Researcher: The target is the HicA toxin of a Mycobacteriales toxin-antitoxin system: MGGSDYKKRLKNLIAAAEKENWTVSKTGGGHWKFVPADKTKDIVHAPATSSDRRGVANVEADLKRSGLEL

The starting minibinder is: SLSKKEIVNRIMNIFFGGRKKEEKRIRKIVSDAYDIFKSEIEYLPDITGDELFRKMRASSAIGAAIKRALFNSEDDFKRFIAEFVRLINQ

Predicted structure:
């Protein structure tokens, strides 16, 4: 239900971050790490899966706070 | 300095010693939390437990996920994070 939609939308956010020269990696334990291009900003972690339909909105908010243009 | 296994074991004993039926599930979440908090500390080595808690509390996608999975109380989540920071920096 929400999990496959979350993965698709998360992939789009990963692509957007990489386009803006962020470093994105999948770490052990099934989560993603977004390191901002602007090193004065905090890193963002995102879970690999989420059943919460607001999960993408939470990740988007974190990424915007760290300077990603969306 | 303590290994990841030793830190996870200590956290399990301090916060989850009475939850034996759920131990496997909880241990995975605690192990994942270690990776996240270790990464945060490596990025900002001077970060305090209180500062990391504030980052992980309300607006963090991953912080909210961890809290919802393990805790009913903000205070317990705060102590969990503080203990991780203490043990990782030991």
């Amino acid at each position: 239900m929400g999990g496959s939609d979350y993965k698709k939308r998360l992939k789009n956010l990963i692509a957007a971050a990489e386009k803006e020269n962020w470093t994105v990696s999948k770490t052990g334990g099934g989560h993603w790490k977004f390191v901002p291009a602007d090193k004065t900003k905090d890193i963002v972690h995102a879970p690999a899966t989420s059943s919460d339909r607001r999960g993408v909105a939470n990740v988007e908010a974190d990424l915007k706070r760290s300077g990603l243009e969306l | 300095s303590l290994s990841k296994k030793e830190i996870v074991n200590r956290i399990m004993n301090i916060f989850f010693g009475g939850r034996k039926k759920e131990e496997k599930r909880i241990r995975k979440i605690v192990s994942d939390a270690y990776d996240i908090f270790k990464s945060e500390i490596e990025y900002l080595p001077d970060i305090t437990g209180d500062e990391l808690f504030r980052k992980m509390r309300a607006s963090s996608a991953i912080g909210a996920a961890i809290k919802r999975a393990l805790f009913n109380s903000e205070d317990d989540f705060k102590r969990f994070i503080a203990e991780f920071v203490r043990l990782i920096n030991q």

Modeller: All structures and binding outcomes here are computed rather than measured.

Researcher: What does S to E at binder position 60 do?

Modeller: It is expected to enhance affinity. In this loop, serine only grazes target D62. Glutamate rests against target N58 and A61, hydrogen-bonds to D62 through its backbone and forms a salt bridge with R65. Its longer reach probably helps it engage that helix. This variant becomes the reference.

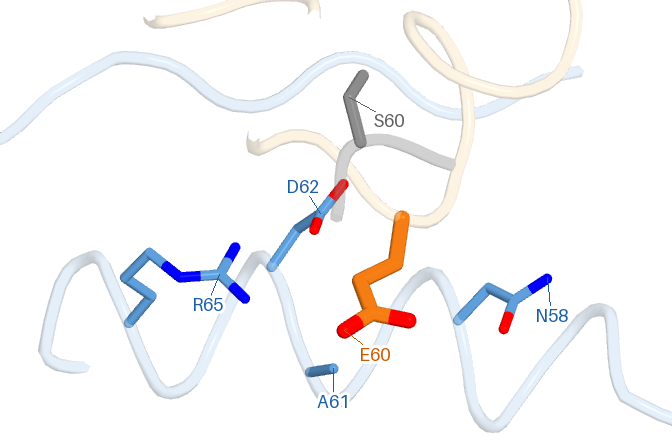
S to E at position 60 near target N58, A61, D62 and R65, with the old side chain gray, the new orange and target residues blue. Here and below, any dashes link polar atoms that lie close in one sampled model; the text counts only contacts that most of the models share.

Researcher: What about K to H at position 28 with K to N at 55?

Modeller: The pair scores far below the reference. Binder K28, in helix 2, only brushes target G29, whereas K55, in helix 3, contacts target D42 and bonds to the I43 backbone. The variant cannot be placed confidently, and neither mutation can be blamed alone.

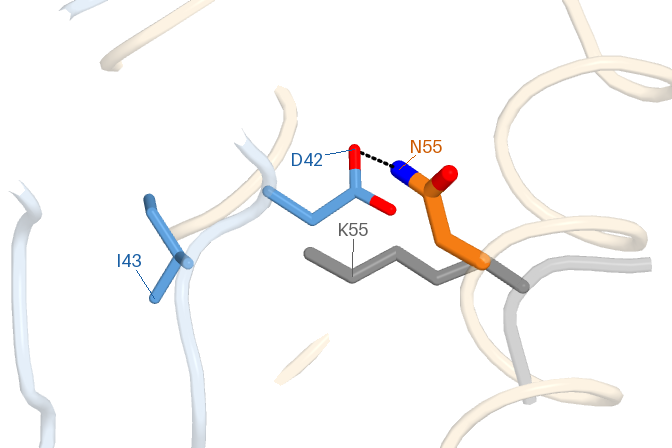
K to N at position 55, beside target D42 and I43.

Researcher: And A to W at position 58?

Modeller: That is predicted to be very harmful. This helix 3 residue keeps its backbone bond to target R65, but binder E60 loses its salt bridge and binder S59 its bond to target D62. The bulky ring may disturb the adjoining loop.

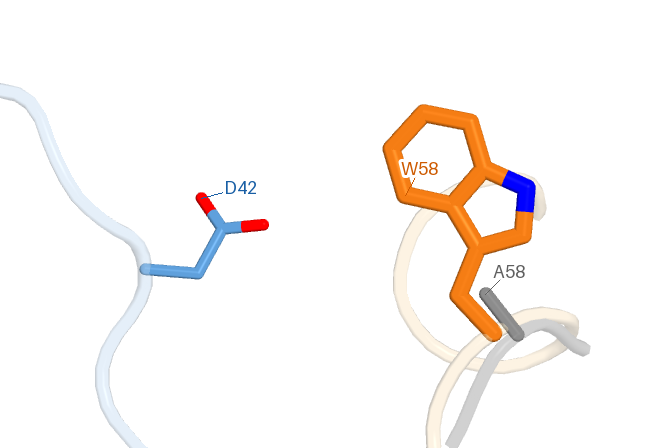
A to W at position 58, with target D42.

Researcher: How do S to T at position 39 and Y to R at 43 fare?

Modeller: They come out far behind in the prediction. In helix 2, binder position 39 trades a hydrogen bond to target K33 for contact with H45. Arginine gives up tyrosine's bonds to the target's K39 and K41 backbone and pairs with D42. An added salt bridge evidently guarantees nothing.

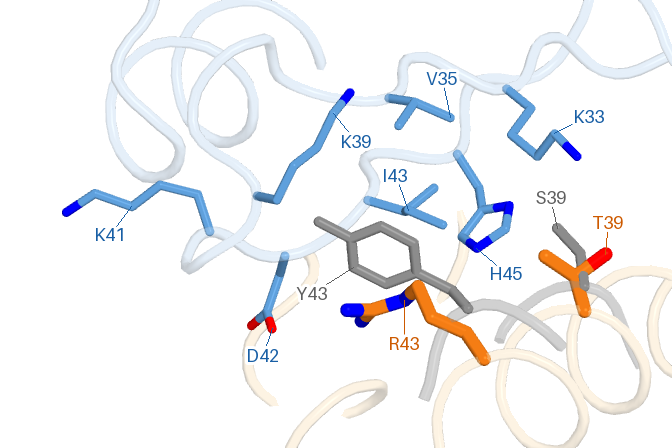
S to T at position 39 and Y to R at 43, near target K33, K39, K41, D42 and H45.

Researcher: What about Y to M at position 43 alone?

Modeller: It is expected to reduce affinity sharply. Methionine still touches target I43 but loses K39, K41 and D42, while binder S39, K55 and S59 lose hydrogen bonds. A flexible chain may support this patch less well than a flat ring.

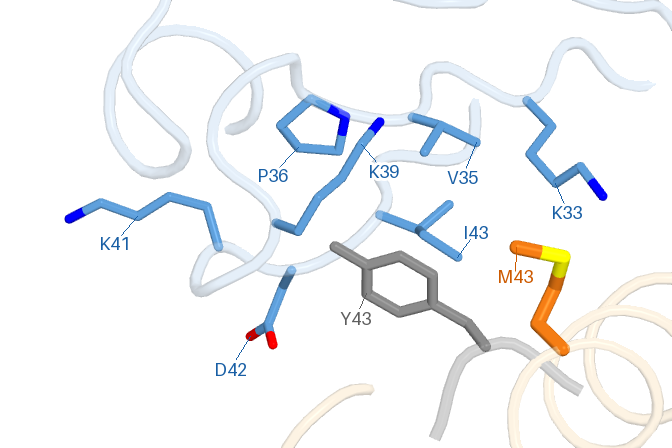
Y to M at position 43, near target K39, K41, D42 and I43.

Researcher: And A to I at position 58 with E to A at 60?

Modeller: This variant scores below the reference. Both positions keep their backbone bonds, but alanine loses glutamate's contacts with target A61 and R65. Hydrogen bonds to target K33 and I43 also disappear. Either mutation could be responsible.

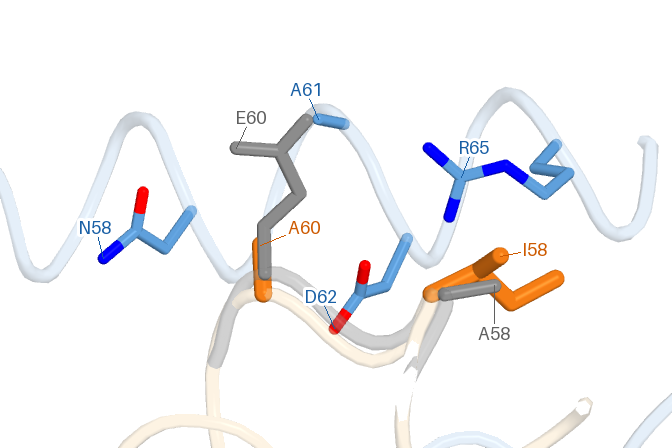
A to I at position 58 and E to A at 60, with target N58, A61, D62 and R65.

Researcher: What follows from D to M at position 32 and K to V at 55?

Modeller: Together they are predicted to be very harmful. In the reference, binder D32 in helix 2 lies against target H31, and binder K55 meets target D42 and I43. No reliable bound arrangement emerges for the variant, so its contacts are unknown.

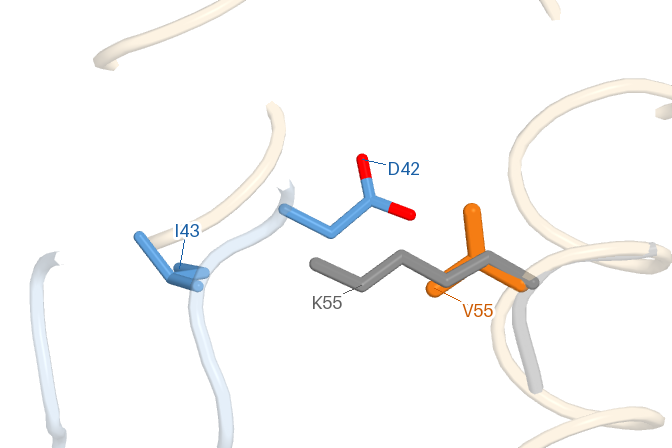
K to V at position 55, overlaid on the reference's pose beside target D42 and I43.

Researcher: And I to V at position 36 with K to E at 55?

Modeller: They come out far behind in the prediction, again without a trustworthy placement. Valine shortens a helix 2 side chain resting on target H31 and H45, while glutamate might repel target D42. Every variant so far lacking binder K55 fares badly, though each carries another mutation.

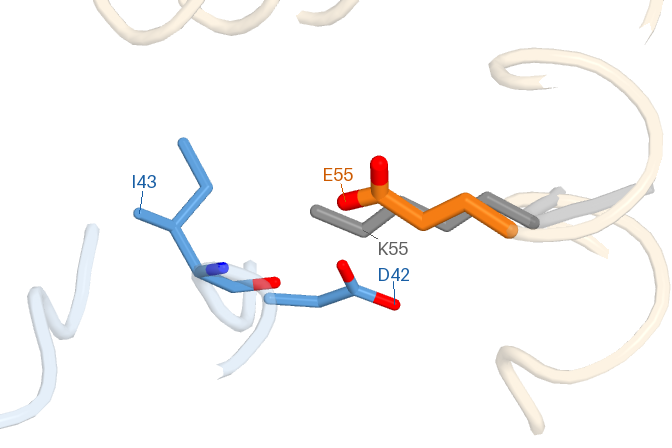
K to E at position 55, beside target D42 and I43.

Researcher: What does I to H at position 62 do?

Modeller: It is expected to reduce affinity. This loop isoleucine nestles against target H31, H45 and P47. Histidine exchanges H31 for A46 and bonds to the H45 backbone, but binder Y43 loses its hold on target K39, K41 and D42. The polar ring may shift how the binder sits.

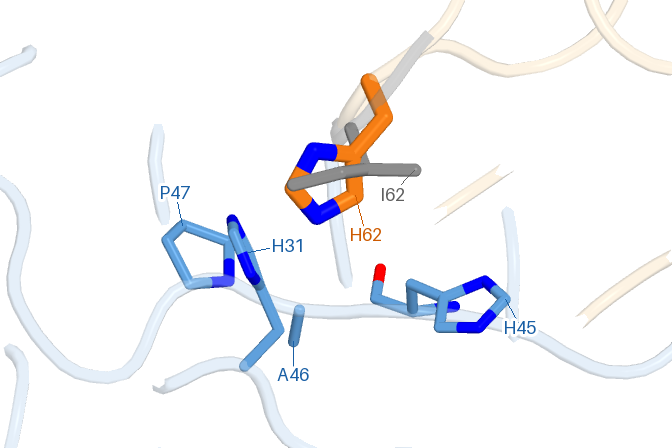
I to H at position 62, among target H31, H45, A46 and P47.

Researcher: How about E to W at position 40 with A to G at 64?

Modeller: The pair scores above the reference and replaces it. In helix 2, tryptophan gives up glutamate's hydrogen bond to target H45 and covers D42 and I43. Binder K55 gains a salt bridge with target D42, while binder E60 loses its own with target R65. A broad, uncharged ring plausibly suits this acidic and hydrophobic patch. Position 64, in helix 4, makes no lasting target contact either way, but could contribute indirectly.

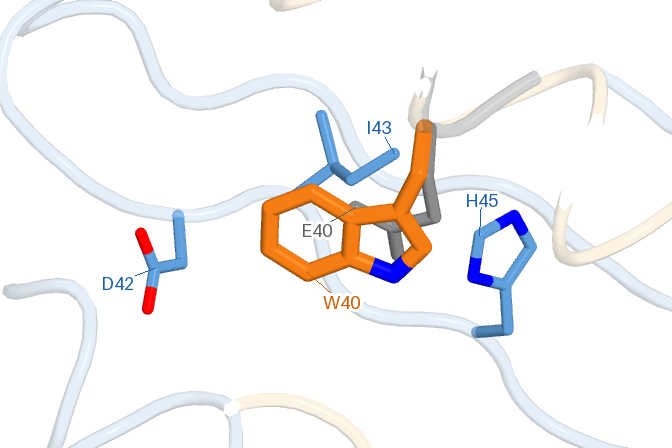
E to W at position 40, with target D42, I43 and H45.

Researcher: And K to R at position 55?

Modeller: That is predicted to be harmless, scoring about level, so the reference keeps lysine. Both side chains lie against target D42 and form a salt bridge with it, suggesting that either long, positive residue serves.

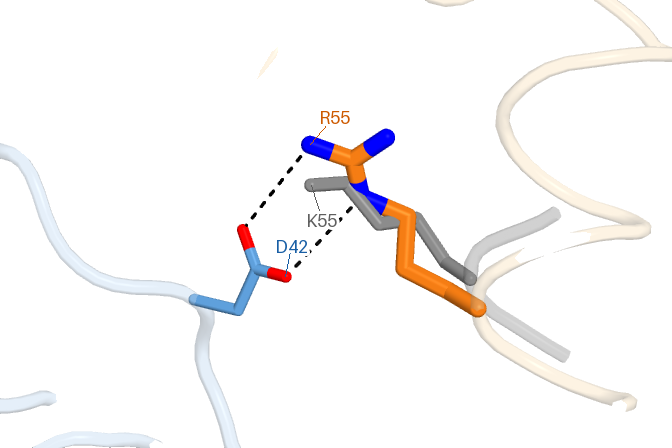
K to R at position 55, beside target D42.

Researcher: What about Y to H at position 43?

Modeller: It comes out ahead in the prediction and becomes the reference. Histidine retains only the contact with target I43, so tyrosine's bonds to the K39 and K41 backbone appear dispensable here. Binder S39 and W40 now press against target H45, and binder D35 against target G28. A smaller ring may let helix 2 settle better. Methionine also touches only target I43, but it lacks a ring and sits in a different background.

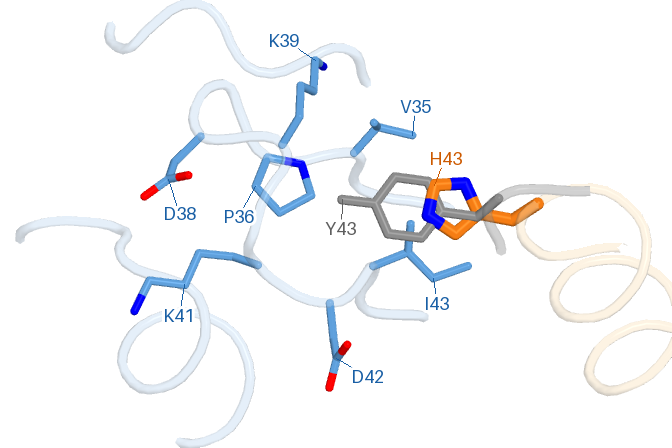
Y to H at position 43, near target K39, K41, D42 and I43.

Researcher: How do E to P at position 60 and K to R at 78 fare?

Modeller: They are expected to reduce affinity greatly. Proline still touches target N58, but binder positions 60 and 61 both lose their backbone bonds to target D62. Proline's lack of an amide hydrogen is a likely cause. Position 78, in helix 5, has no stable target contact, although its effect is not isolated.

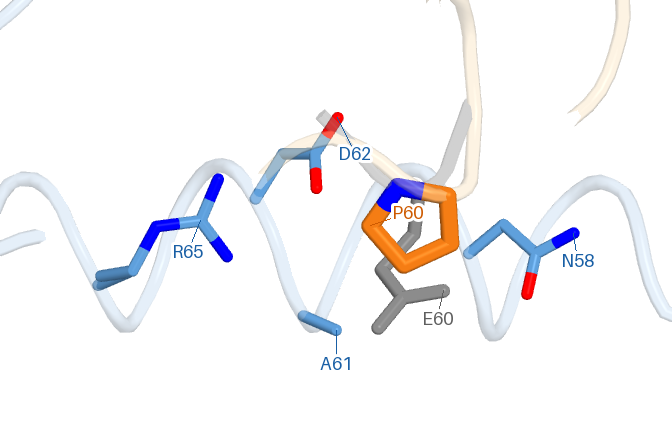
E to P at position 60, with target N58, A61, D62 and R65.

Researcher: And S to N at position 59?

Modeller: It scores far below the reference. The loop serine only skims target D62, and asparagine skims I43 and D62. The contacts do not explain the drop.

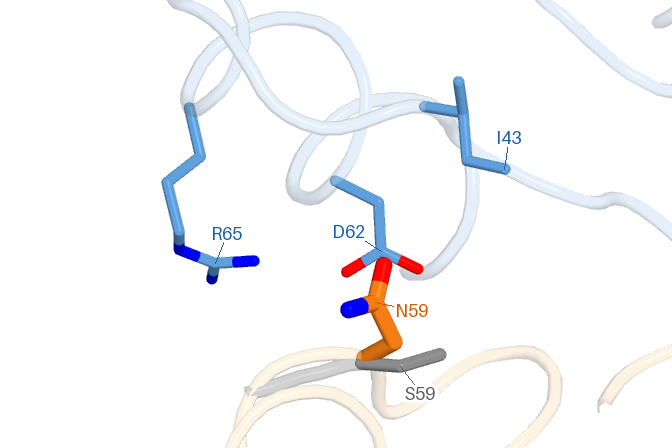
S to N at position 59, near target I43, D62 and R65.

Researcher: What about I to G at position 36 with W to H at 40?

Modeller: The combination is predicted to be very harmful. Glycine all but loses isoleucine's contact with target H31 and H45. Histidine bonds to target H45 but leaves D42, and binder D32 parts from target H31. Lost hydrophobic bulk at either position may be the reason.

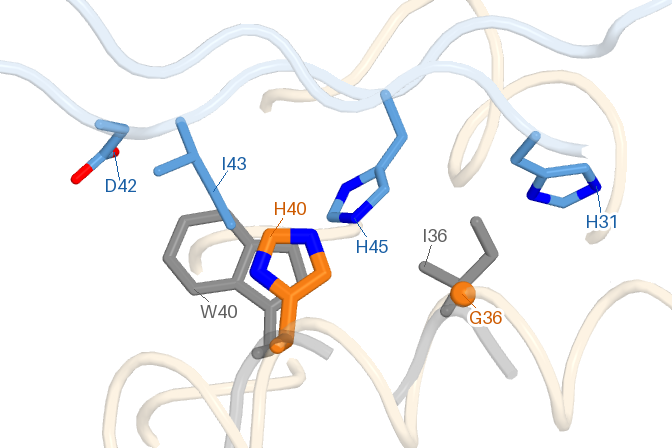
I to G at position 36 and W to H at 40, with target H31, D42, I43 and H45.

Researcher: And A to G at position 61 with N to D at 72?

Modeller: These loop mutations score about level with the reference, which stays. Glycine loses alanine's contacts with target N58 and V59 but keeps the backbone bond to D62, which may matter more. Binder position 72 makes no persistent target contact with either residue.

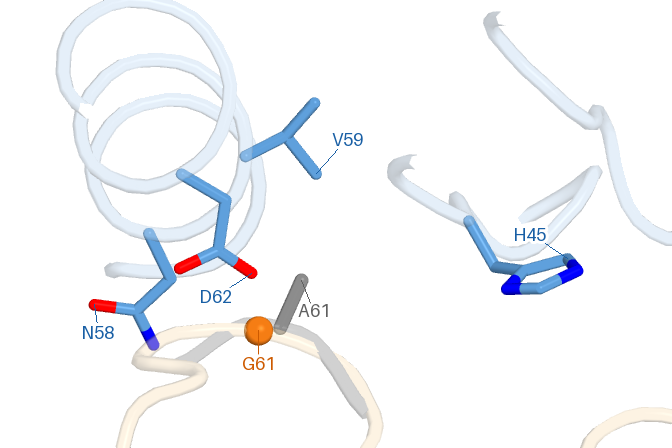
A to G at position 61, near target H45, N58, V59 and D62.

Researcher: Which design is best overall?

Modeller: The one carrying E to W at position 40, Y to H at 43, S to E at 60 and A to G at 64. It scores far above the start, with a confidently predicted interface: SLSKKEIVNRIMNIFFGGRKKEEKRIRKIVSDAYDIFKSWIEHLPDITGDELFRKMRASEAIGGAIKRALFNSEDDFKRFIAEFVRLINQ

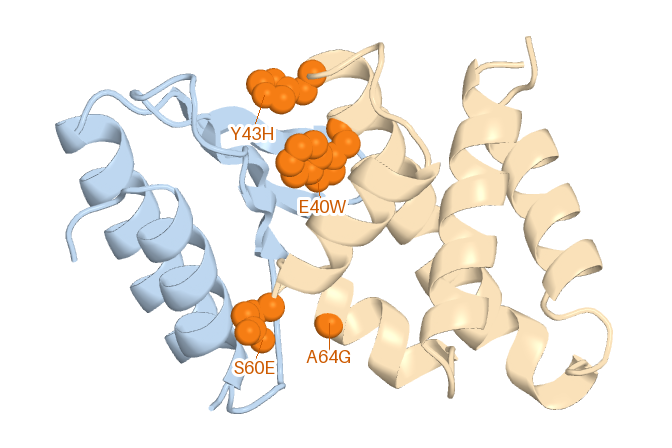
The final complex, with the target pale blue, the binder pale orange and side chains that differ from the start as orange spheres.

Researcher: What does this target want from a binder?

Modeller: The predictions favor hydrophobic cover over target H31, I43 and H45, supplied by binder I36, W40 and I62, with a ring, preferably histidine in this setting, at binder position 43. They favor lysine or arginine at position 55, opposite target D42. The binder's backbone at 60 and 61 should stay free to bond to target D62, with glutamate at 60 and small residues at 58 and 59.

They disfavor tryptophan at 58, asparagine at 59, methionine at 43 and histidine at 62. Proline at 60, a smaller side chain at 36 and loss of the positive charge at 55 also look worth avoiding, though that evidence comes only from paired mutations.